# Swap by Swap: An Antibody Fv Against a Winged Helix-Turn-Helix Protein

The target is a winged helix-turn-helix domain-containing protein from Acinetobacter.

Target sequence: MNKENIHIFDRMMQALMIVRSNKMVITSDLVGAFGMSRRTAQRYMLQLEQLGYVRSLPSEFGYEKRYFLSEKSKQLFGGAA

Starting antibody Fv, VH and VL: VH: EVQLVESGGGLIQPGGSLRLSCVVSGFTPRFYQESWIRQAPGKGLEWVSVITYVGSVYYADSVKGRFTISRDSSQNTLYLQMNSLRAEDTAVYYCARNQGDNNAWGQGTLVTVSS VL: DIQMTQSPSPLSASVGDRVTITCQASQDIDDNVNWYQQKPGKAPKLLIHDTDILDAGVPSRFSGSGSGTDFTFTISSLQPEDIATYYCQQQNIDDRTFGGGTKVEIK

Structure prediction before any mutation:
């Protein structure tokens, strides 16, 4: 795995952990948490959703899409509760 | 509205140490990063260090091993511990907070490292 | 640290001129470029983030473009109040490095 891919994986795992810890996350939360561009934050969340690790509610006008932990991720984190 | 105020700058001899403080007042968002940036007299901006929301710290190569960034969230204060100071560390030091699309900067504090 | 090579430095132009400043990153940074304006004795002011998105209240004569390693900042019609030093900054990964700056002056 090359250096850039390792960094991307680490950032995406940290993003997933923020969703786990905060119940609900929007794109602006990742921009604030990591200092990444909005496009990068949106890409990370869309990729996590495409892979089934997060789920979202449809966005409303004037509001950012809201992301939540998926059932797949809850099982990975030992979803005993 | 957020305000950042740096303090702790001054004149120090090479090899000395200083600790800078940045007191942040006003709104505190749930997610933010905080940074130190410096500017030598008549020169450009140089990033020094960042502390992320999760507490990870990163440093410019020029200061690694000598400077330590830290944060006391209970007092809304960012710190920069500067050790083994060199003449080339002479600069105005700014603190800044990234709150999503907003970047807030302090007014700066001058550090002069000179014999 | 990712290096940001900024040019030109310095730059002289007349009021009304189109001003173009470029930054080249030492590696691919996607669209993670900010542009700052700094006037003497003041802290820098963010003008553009994410390569091409104007910060709130920034006049439309300012624009940015680029991706990957090559980025451009443009003032479409230079105004007297635009006399300042301009910096690019990357924040793609762990560091937040700045370009060397471009001092813009009126002829």
């Amino acid at each position: 795995m090359n250096k850039e891919n390792i960094h991307i994986f680490d950032r995406m795992m940290q993003a997933l952990m923020i969703v786990r810890s905060n119940k609900m996350v929007i794109t602006s939360d990742l921009v604030g948490a990591f200092g990444m561009s909005r496009r990068t934050a949106q890409r990370y969340m869309l990729q996590l959703e495409q892979l089934g690790y997060v789920r979202s509610l449809p966005s409303e006008f004037g509001y950012e899409k809201r992301y939540f932990l998926s059932e797949k991720s809850k099982q990975l984190f030992g979803g005993a509760a | 509205e957020v305000q950042l105020v740096e303090s702790g700058g001054g004149l120090i001899q090479p090899g000395g140490s200083l600790r800078l403080s940045c007191v942040v007042s006003g709104f505190t968002p749930r997610f933010y990063q905080e940074s130190w940036i410096r500017q030598a007299p008549g020169k450009g901006l140089e990033w020094v260090s960042v502390i992320t929301y999760v507490g990870s710290v990163y440093y410019a190569d020029s200061v690694k091993g000598r400077f330590t960034i830290s944060r006391d969230s209970s007092q809304n204060t960012l710190y920069l511990q500067m050790n083994s100071l060199r003449a080339e560390d002479t600069a105005v030091y700014y603190c800044a907070r990234n709150q999503g699309d907003n970047n807030a900067w302090g007014q700066g504090t001058l550090v002069t490292v000179s014999s | 640290d990712i290096q940001m090579t900024q040019s030109p430095s310095p730059l002289s132009a007349s009021v009304g001129d189109r001003v173009t400043i470029t930054c080249q990153a030492s590696q691919d940074i996607d669209d993670n470029v900010n542009w700052y304006q700094q006037k003497p004795g003041k802290a820098p002011k963010l003008l553009i983030h994410d390569t091409d998105i104007l910060d709130a209240g920034v006049p439309s004569r300012f624009s940015g473009s680029g991706s990957g390693t090559d980025f451009t900042f443009t003032i479409s019609s230079l105004q007297p109040e635009d006399i300042a030093t301009y910096y690019c900054q990357q924040q793609n990964i762990d560091d937040r490095t700045f370009g060397g700056g471009t001092k813009v002056e009126i002829k």

Every structure and every binding outcome below comes from computation; nothing here has been measured.

## VH S56I

Residues are numbered sequentially along each chain. The starting design is the first parent, meaning the running best that each mutant must beat. S56 sits in CDR-H2, and this swap trades its small polar side chain for a greasy, branched one. The parent's modelled placement is too uncertain to say what S56 touches.

Does S56I improve complementarity at the interface with the target?

Prediction: No, binding worsens. The mutant has no reliable placement either, so the contacts can't explain the drop. The parent stays.

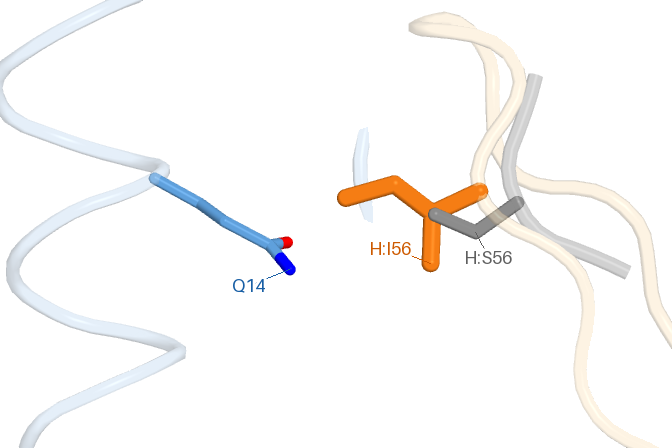
Close-up of VH S56I near target Q14, with the old side chain gray, the new one orange and the target blue. These views use one predicted model apiece and draw its polar contacts as dashes; the text goes by what most predictions agree on, which may be fewer bonds.

## VH F31R and VH Y53F

Two swaps come together. F31, in CDR-H1, goes from aromatic to positively charged; Y53, in CDR-H2, keeps its ring but loses its hydroxyl. The parent's contacts are still unresolved at both positions.

In terms of binding, is the F31R, Y53F mutant an improvement or a regression over the parent?

Prediction: A regression. The mutant's pose is also unclear, and nothing here separates the two swaps. The parent stays.

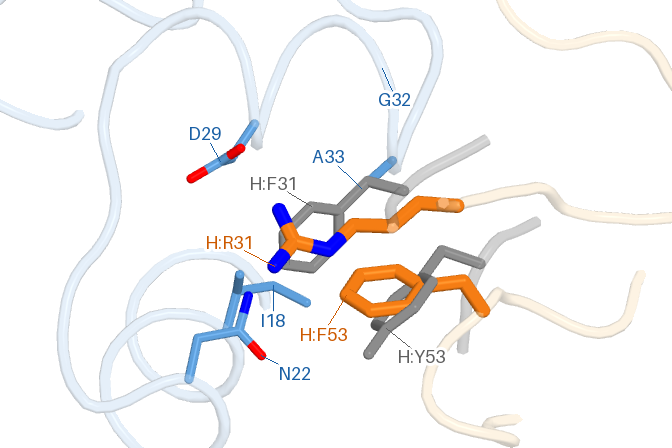
Close-up of VH F31R and Y53F, with target residues I18, N22, D29, G32 and A33.

## VH Q99D

Q99 lies in CDR-H3. The swap replaces a neutral amide with a negatively charged acid of shorter reach. What Q99 touches in the parent remains unknown.

What is the expected binding outcome of Q99D?

Prediction: Probably improved binding. The pose is now clear enough to read, yet D99 itself makes only a slight contact with target G32. That is too little to explain the gain. This mutant becomes the parent.

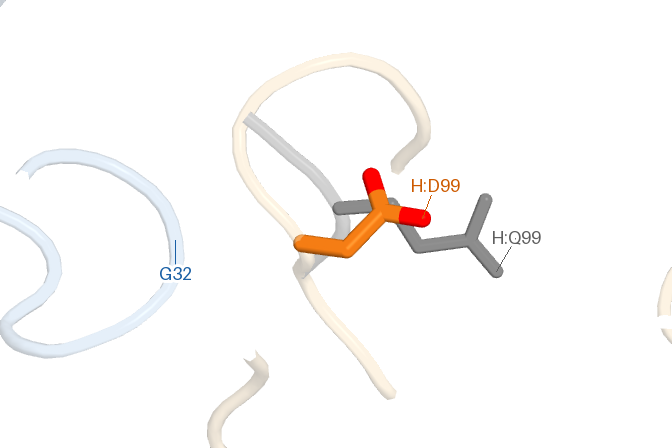
Close-up of VH Q99D beside target G32.

## VH Y53D and VL D30V

In the new parent, VH Y53 packs against target I18 and A33, and its backbone hydrogen-bonds to the backbone of A33. VL D30, in CDR-L1, hydrogen-bonds to target T40 and forms a salt bridge with R43. The mutant puts an acid at the first position and a neutral, greasy valine at the second.

How is the thermodynamic favourability of binding affected by Y53D with D30V?

Prediction: It goes down, and by a large margin. No trustworthy contacts remain at either position. Valine cannot pair with R43's charge, which may contribute, but the share owed to each swap is unknown. The parent stays.

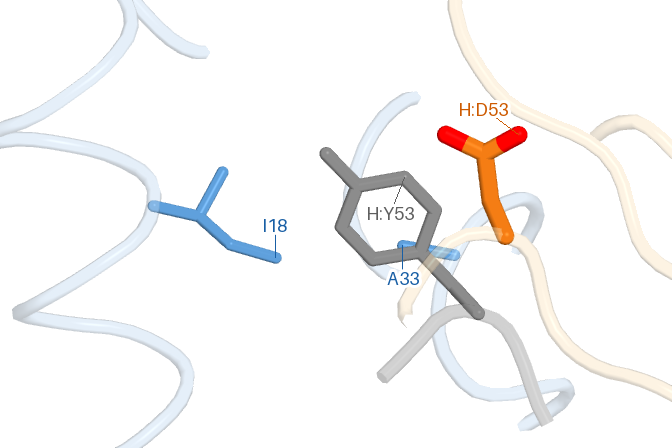
Close-up of VH Y53D, with target residues I18 and A33.

## VH R30Q

R30, in CDR-H1, forms a salt bridge with target D29. Glutamine is still polar but carries no charge.

Would you kindly tell me whether the R30Q mutant is a gain or a loss for binding, in your view?

Prediction: Seemingly a loss. The mutant's placement is uncertain, so Q30 has no dependable contacts to report. A likely reason is that a neutral side chain cannot replace the charge pairing with D29. The parent stays.

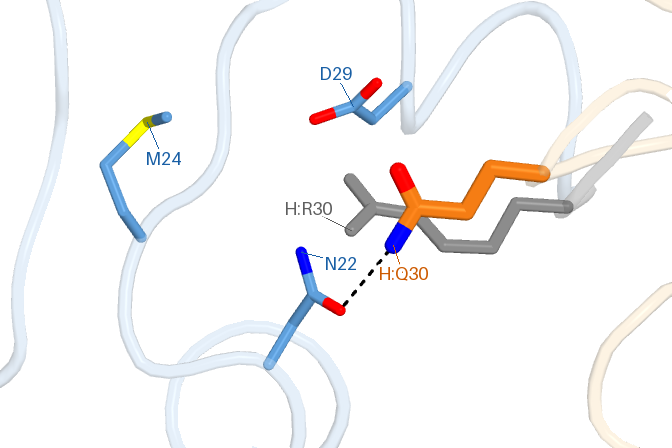
Close-up of VH R30Q, with target residues N22, M24 and D29.

## VL I93Q

I93, in CDR-L3, packs against target E4 and H7, while its backbone hydrogen-bonds to R11. The swap exchanges a hydrophobic side chain for a polar one.

Classify the I93Q mutant as affinity-enhancing, affinity-reducing or neutral toward the target.

Prediction: Neutral. Q93 still packs against H7 and adds a hydrogen bond to it, but the contacts with E4 and R11 go. Elsewhere, VH V54 stops packing against Q14. The new polar contact may offset those losses. The parent stays.

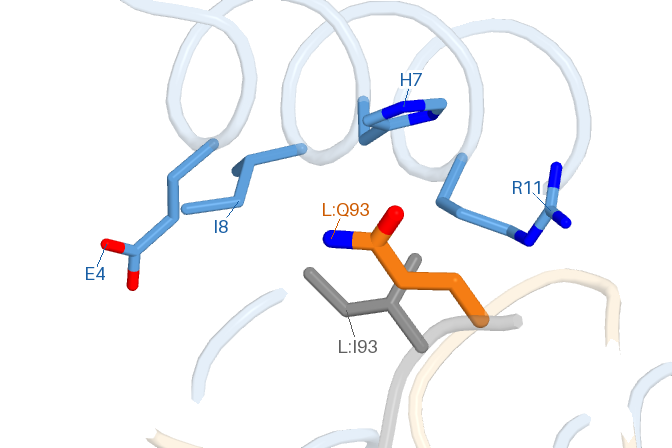
Close-up of VL I93Q, with target residues E4, H7, I8 and R11.

## VL N92G

N92 is next door in CDR-L3 and has no lasting contact with the target. Glycine removes its side chain altogether.

Does N92G improve complementarity at the interface with the target?

Prediction: No, binding is unchanged. G92 grazes target R11, and VH R30 gains packing and a hydrogen bond with N22. The flat result plausibly reflects how little N92's side chain was contributing. The parent stays.

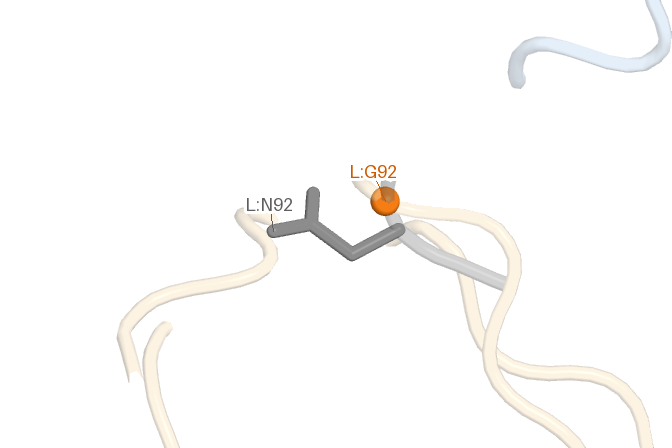
Close-up of VL N92G, where no target residue is close enough to be drawn.

## VH F31K

F31 now has a readable environment: its ring packs against target I18, N22, D29, G32 and A33. The swap puts a long, positively charged chain there, this time with no second change.

In terms of binding, is the F31K mutant an improvement or a regression over the parent?

Prediction: A regression. K31 has no confidently placed contacts. Losing the aromatic packing probably costs more than any attraction between lysine and D29 returns. The parent stays.

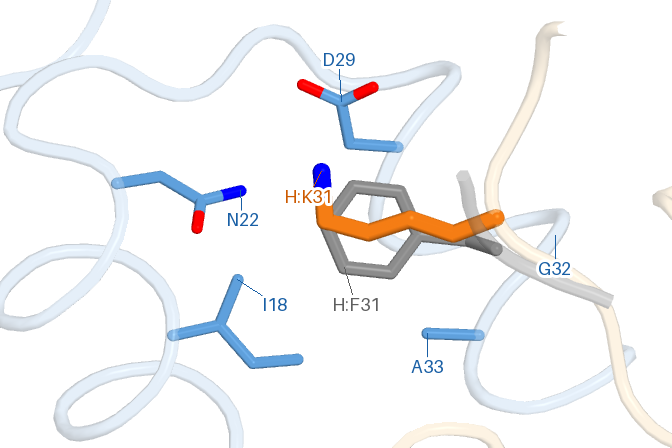
Close-up of VH F31K, with target residues I18, N22, D29, G32 and A33.

## VH T52L

T52, in CDR-H2, makes only a marginal contact with target A33. Leucine is larger and fully hydrophobic.

What is the expected binding outcome of T52L?

Prediction: Probably improved binding. L52 packs against target F34, and this pairing of two hydrophobic side chains is a reasonable explanation. This mutant becomes the parent.

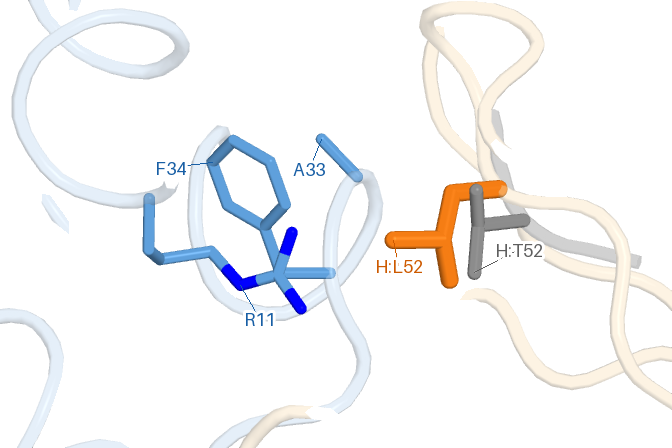
Close-up of VH T52L, with target residues R11, A33 and F34.

## VH V54L and VH G100A

V54, in CDR-H2, packs against target Q14 and I18; leucine extends it slightly. G100, in CDR-H3, lightly touches V31 and G32; alanine adds one methyl group.

How is the thermodynamic favourability of binding affected by V54L with G100A?

Prediction: It goes up. L54 keeps the same two partners. A100 packs against S28 and V31, and its backbone hydrogen-bonds to R38. The added contacts are at A100, but the swaps were not separated, so neither earns sole credit. This mutant becomes the parent.

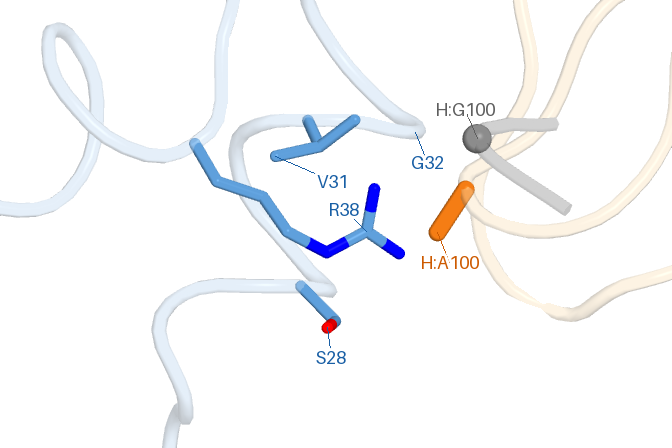
Close-up of VH G100A, with target residues S28, V31, G32 and R38.

## VH Y53Q

Y53 packs against target A33 and shares a backbone-to-backbone hydrogen bond with it. Glutamine is polar and has no ring.

Would you kindly tell me whether the Y53Q mutant is a gain or a loss for binding, in your view?

Prediction: Seemingly a loss. Q53 keeps both contacts with A33, so the damage shows elsewhere: F31 stops packing against N22, and A100 and D101 in CDR-H3 lose their links to R38. Losing the aromatic ring may play a part. The parent stays.

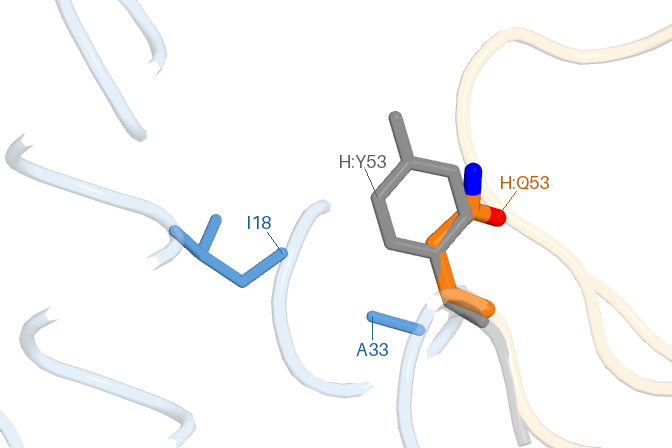
Close-up of VH Y53Q, with target residues I18 and A33.

## VH L52I and VL H49A

L52 packs against target F34; isoleucine is the same size but branches differently. VL H49, a framework residue, only brushes R38, and alanine cuts it short.

Classify the L52I, H49A mutant as affinity-enhancing, affinity-reducing or neutral toward the target.

Prediction: Affinity-reducing. I52 still packs against F34, while A49 has no steady contact. VH Q33 gains a hydrogen bond to the backbone of V31, but three contacts vanish: R30 with N22, L54 with I18, and the I93 backbone with R11. Which swap is responsible stays open. The parent stays.

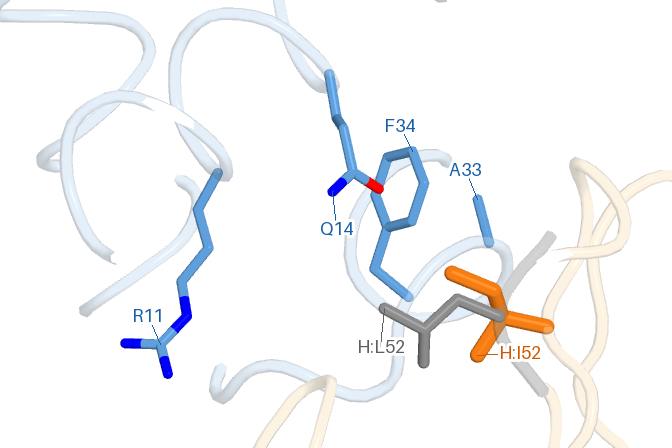
Close-up of VH L52I, with target residues R11, Q14, A33 and F34.

## VH Y32D and VH D101S

Y32, in CDR-H1, shares a backbone-to-backbone hydrogen bond with target G32. D101, in CDR-H3, forms a salt bridge with R38. The mutant places an acid at the first position and removes one at the second.

Does Y32D with D101S improve complementarity at the interface with the target?

Prediction: No, binding worsens, and severely. D32 makes only faint contact with G32 and A33, and S101 has no steady contact. A salt bridge between R30 and D29 appears but does not rescue the mutant. Neutral serine cannot pair with R38, a possible part of the cost. The parent stays.

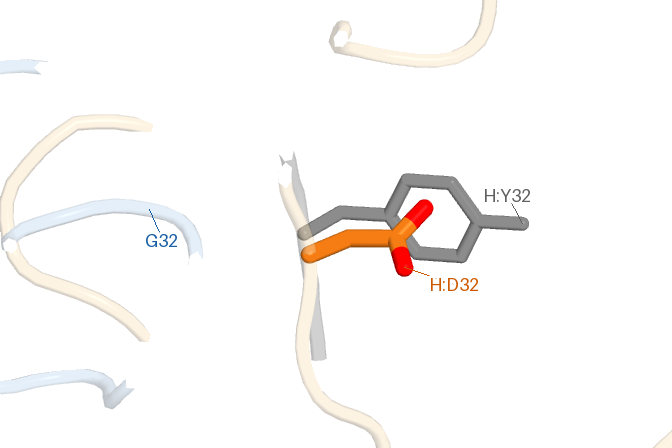
Close-up of VH Y32D beside target G32.

## VL Q91R and VL N92K

Both swaps add positive charge to CDR-L3. Q91 packs against target G35 and hydrogen-bonds to its backbone; N92 lightly touches E4.

In terms of binding, is the Q91R, N92K mutant an improvement or a regression over the parent?

Prediction: An improvement. R91 keeps the hydrogen bond to G35's backbone, and K92 forms a salt bridge with E4. That opposite-charge pairing may help, though the swaps were not tested apart. The gain comes despite A100 and D101 losing their links to R38. This mutant becomes the parent.

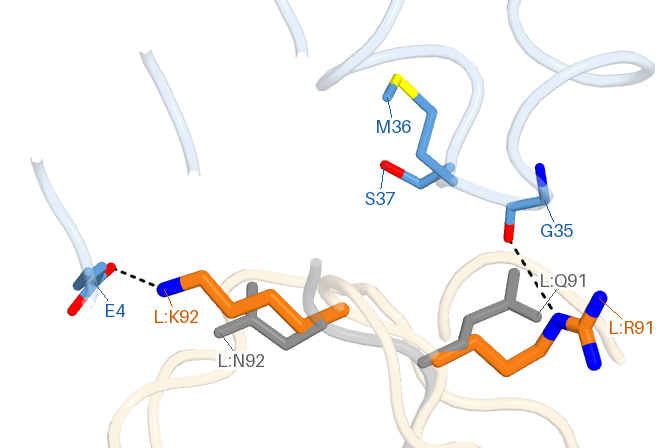
Close-up of VL Q91R and N92K, with target residues E4, G35, M36 and S37.

## VH Y32G and VH L52D

Y32 keeps its backbone-to-backbone hydrogen bond with target G32, and L52 packs against F34. The mutant strips the first side chain to glycine and makes the second an acid.

What is the expected binding outcome of Y32G with L52D?

Prediction: Probably diminished binding. The backbone bond at position 32 survives, but D52 only grazes A33. Y53 loses its backbone bond to A33, and L54 its packing against I18. A charged acid is likely a poor substitute for leucine beside F34, though Y32G may also contribute. The parent stays.

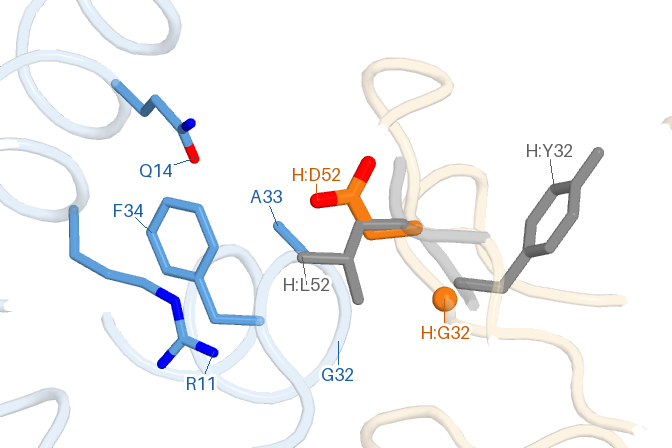
Close-up of VH Y32G and L52D, with target residues R11, Q14, G32, A33 and F34.

## The overall best

The best design is the Q91R, N92K mutant, which also carries Q99D, T52L, V54L and G100A. It is predicted to bind far better than the starting design.

Final VH and VL: VH: EVQLVESGGGLIQPGGSLRLSCVVSGFTPRFYQESWIRQAPGKGLEWVSVILYLGSVYYADSVKGRFTISRDSSQNTLYLQMNSLRAEDTAVYYCARNDADNNAWGQGTLVTVSS VL: DIQMTQSPSPLSASVGDRVTITCQASQDIDDNVNWYQQKPGKAPKLLIHDTDILDAGVPSRFSGSGSGTDFTFTISSLQPEDIATYYCQQRKIDDRTFGGGTKVEIK

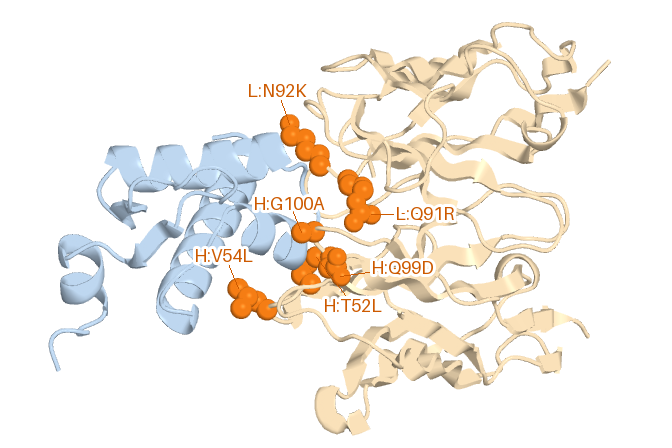
The whole final complex, with the target pale blue, the binder pale orange and the side chains that differ from the start shown as orange spheres.

## What this target wants from a binder

The predictions favor a hydrophobic VH surface. Position 31 wants an aromatic ring among I18, N22, D29, G32 and A33; lysine alone lowers predicted binding. Tyrosine is the best residue tried at 53. Leucine suits 52, beside F34, and 54, against Q14 and I18, although the gain at 54 came jointly with G100A.

Charge should match the partner. The predictions favor arginine at VH 30, near D29 and N22, and the final model pairs VL K92 with E4. VL acids face the target's basic residues: D30 meets R43, D31 and D52 meet R39, and D94 meets R11. Of these, only D30 was changed, and only alongside Y53D.

Polar side chains can also hold the target's backbone, as VH Q33 does at G32 and VL R91 at G35. VL 93 appears tolerant, with isoleucine and glutamine ranking alike.

The predictions advise against charge in the hydrophobic VH patch, neutral glutamine at VH 30, and isoleucine at VH 56, though the contacts leave that last penalty unexplained.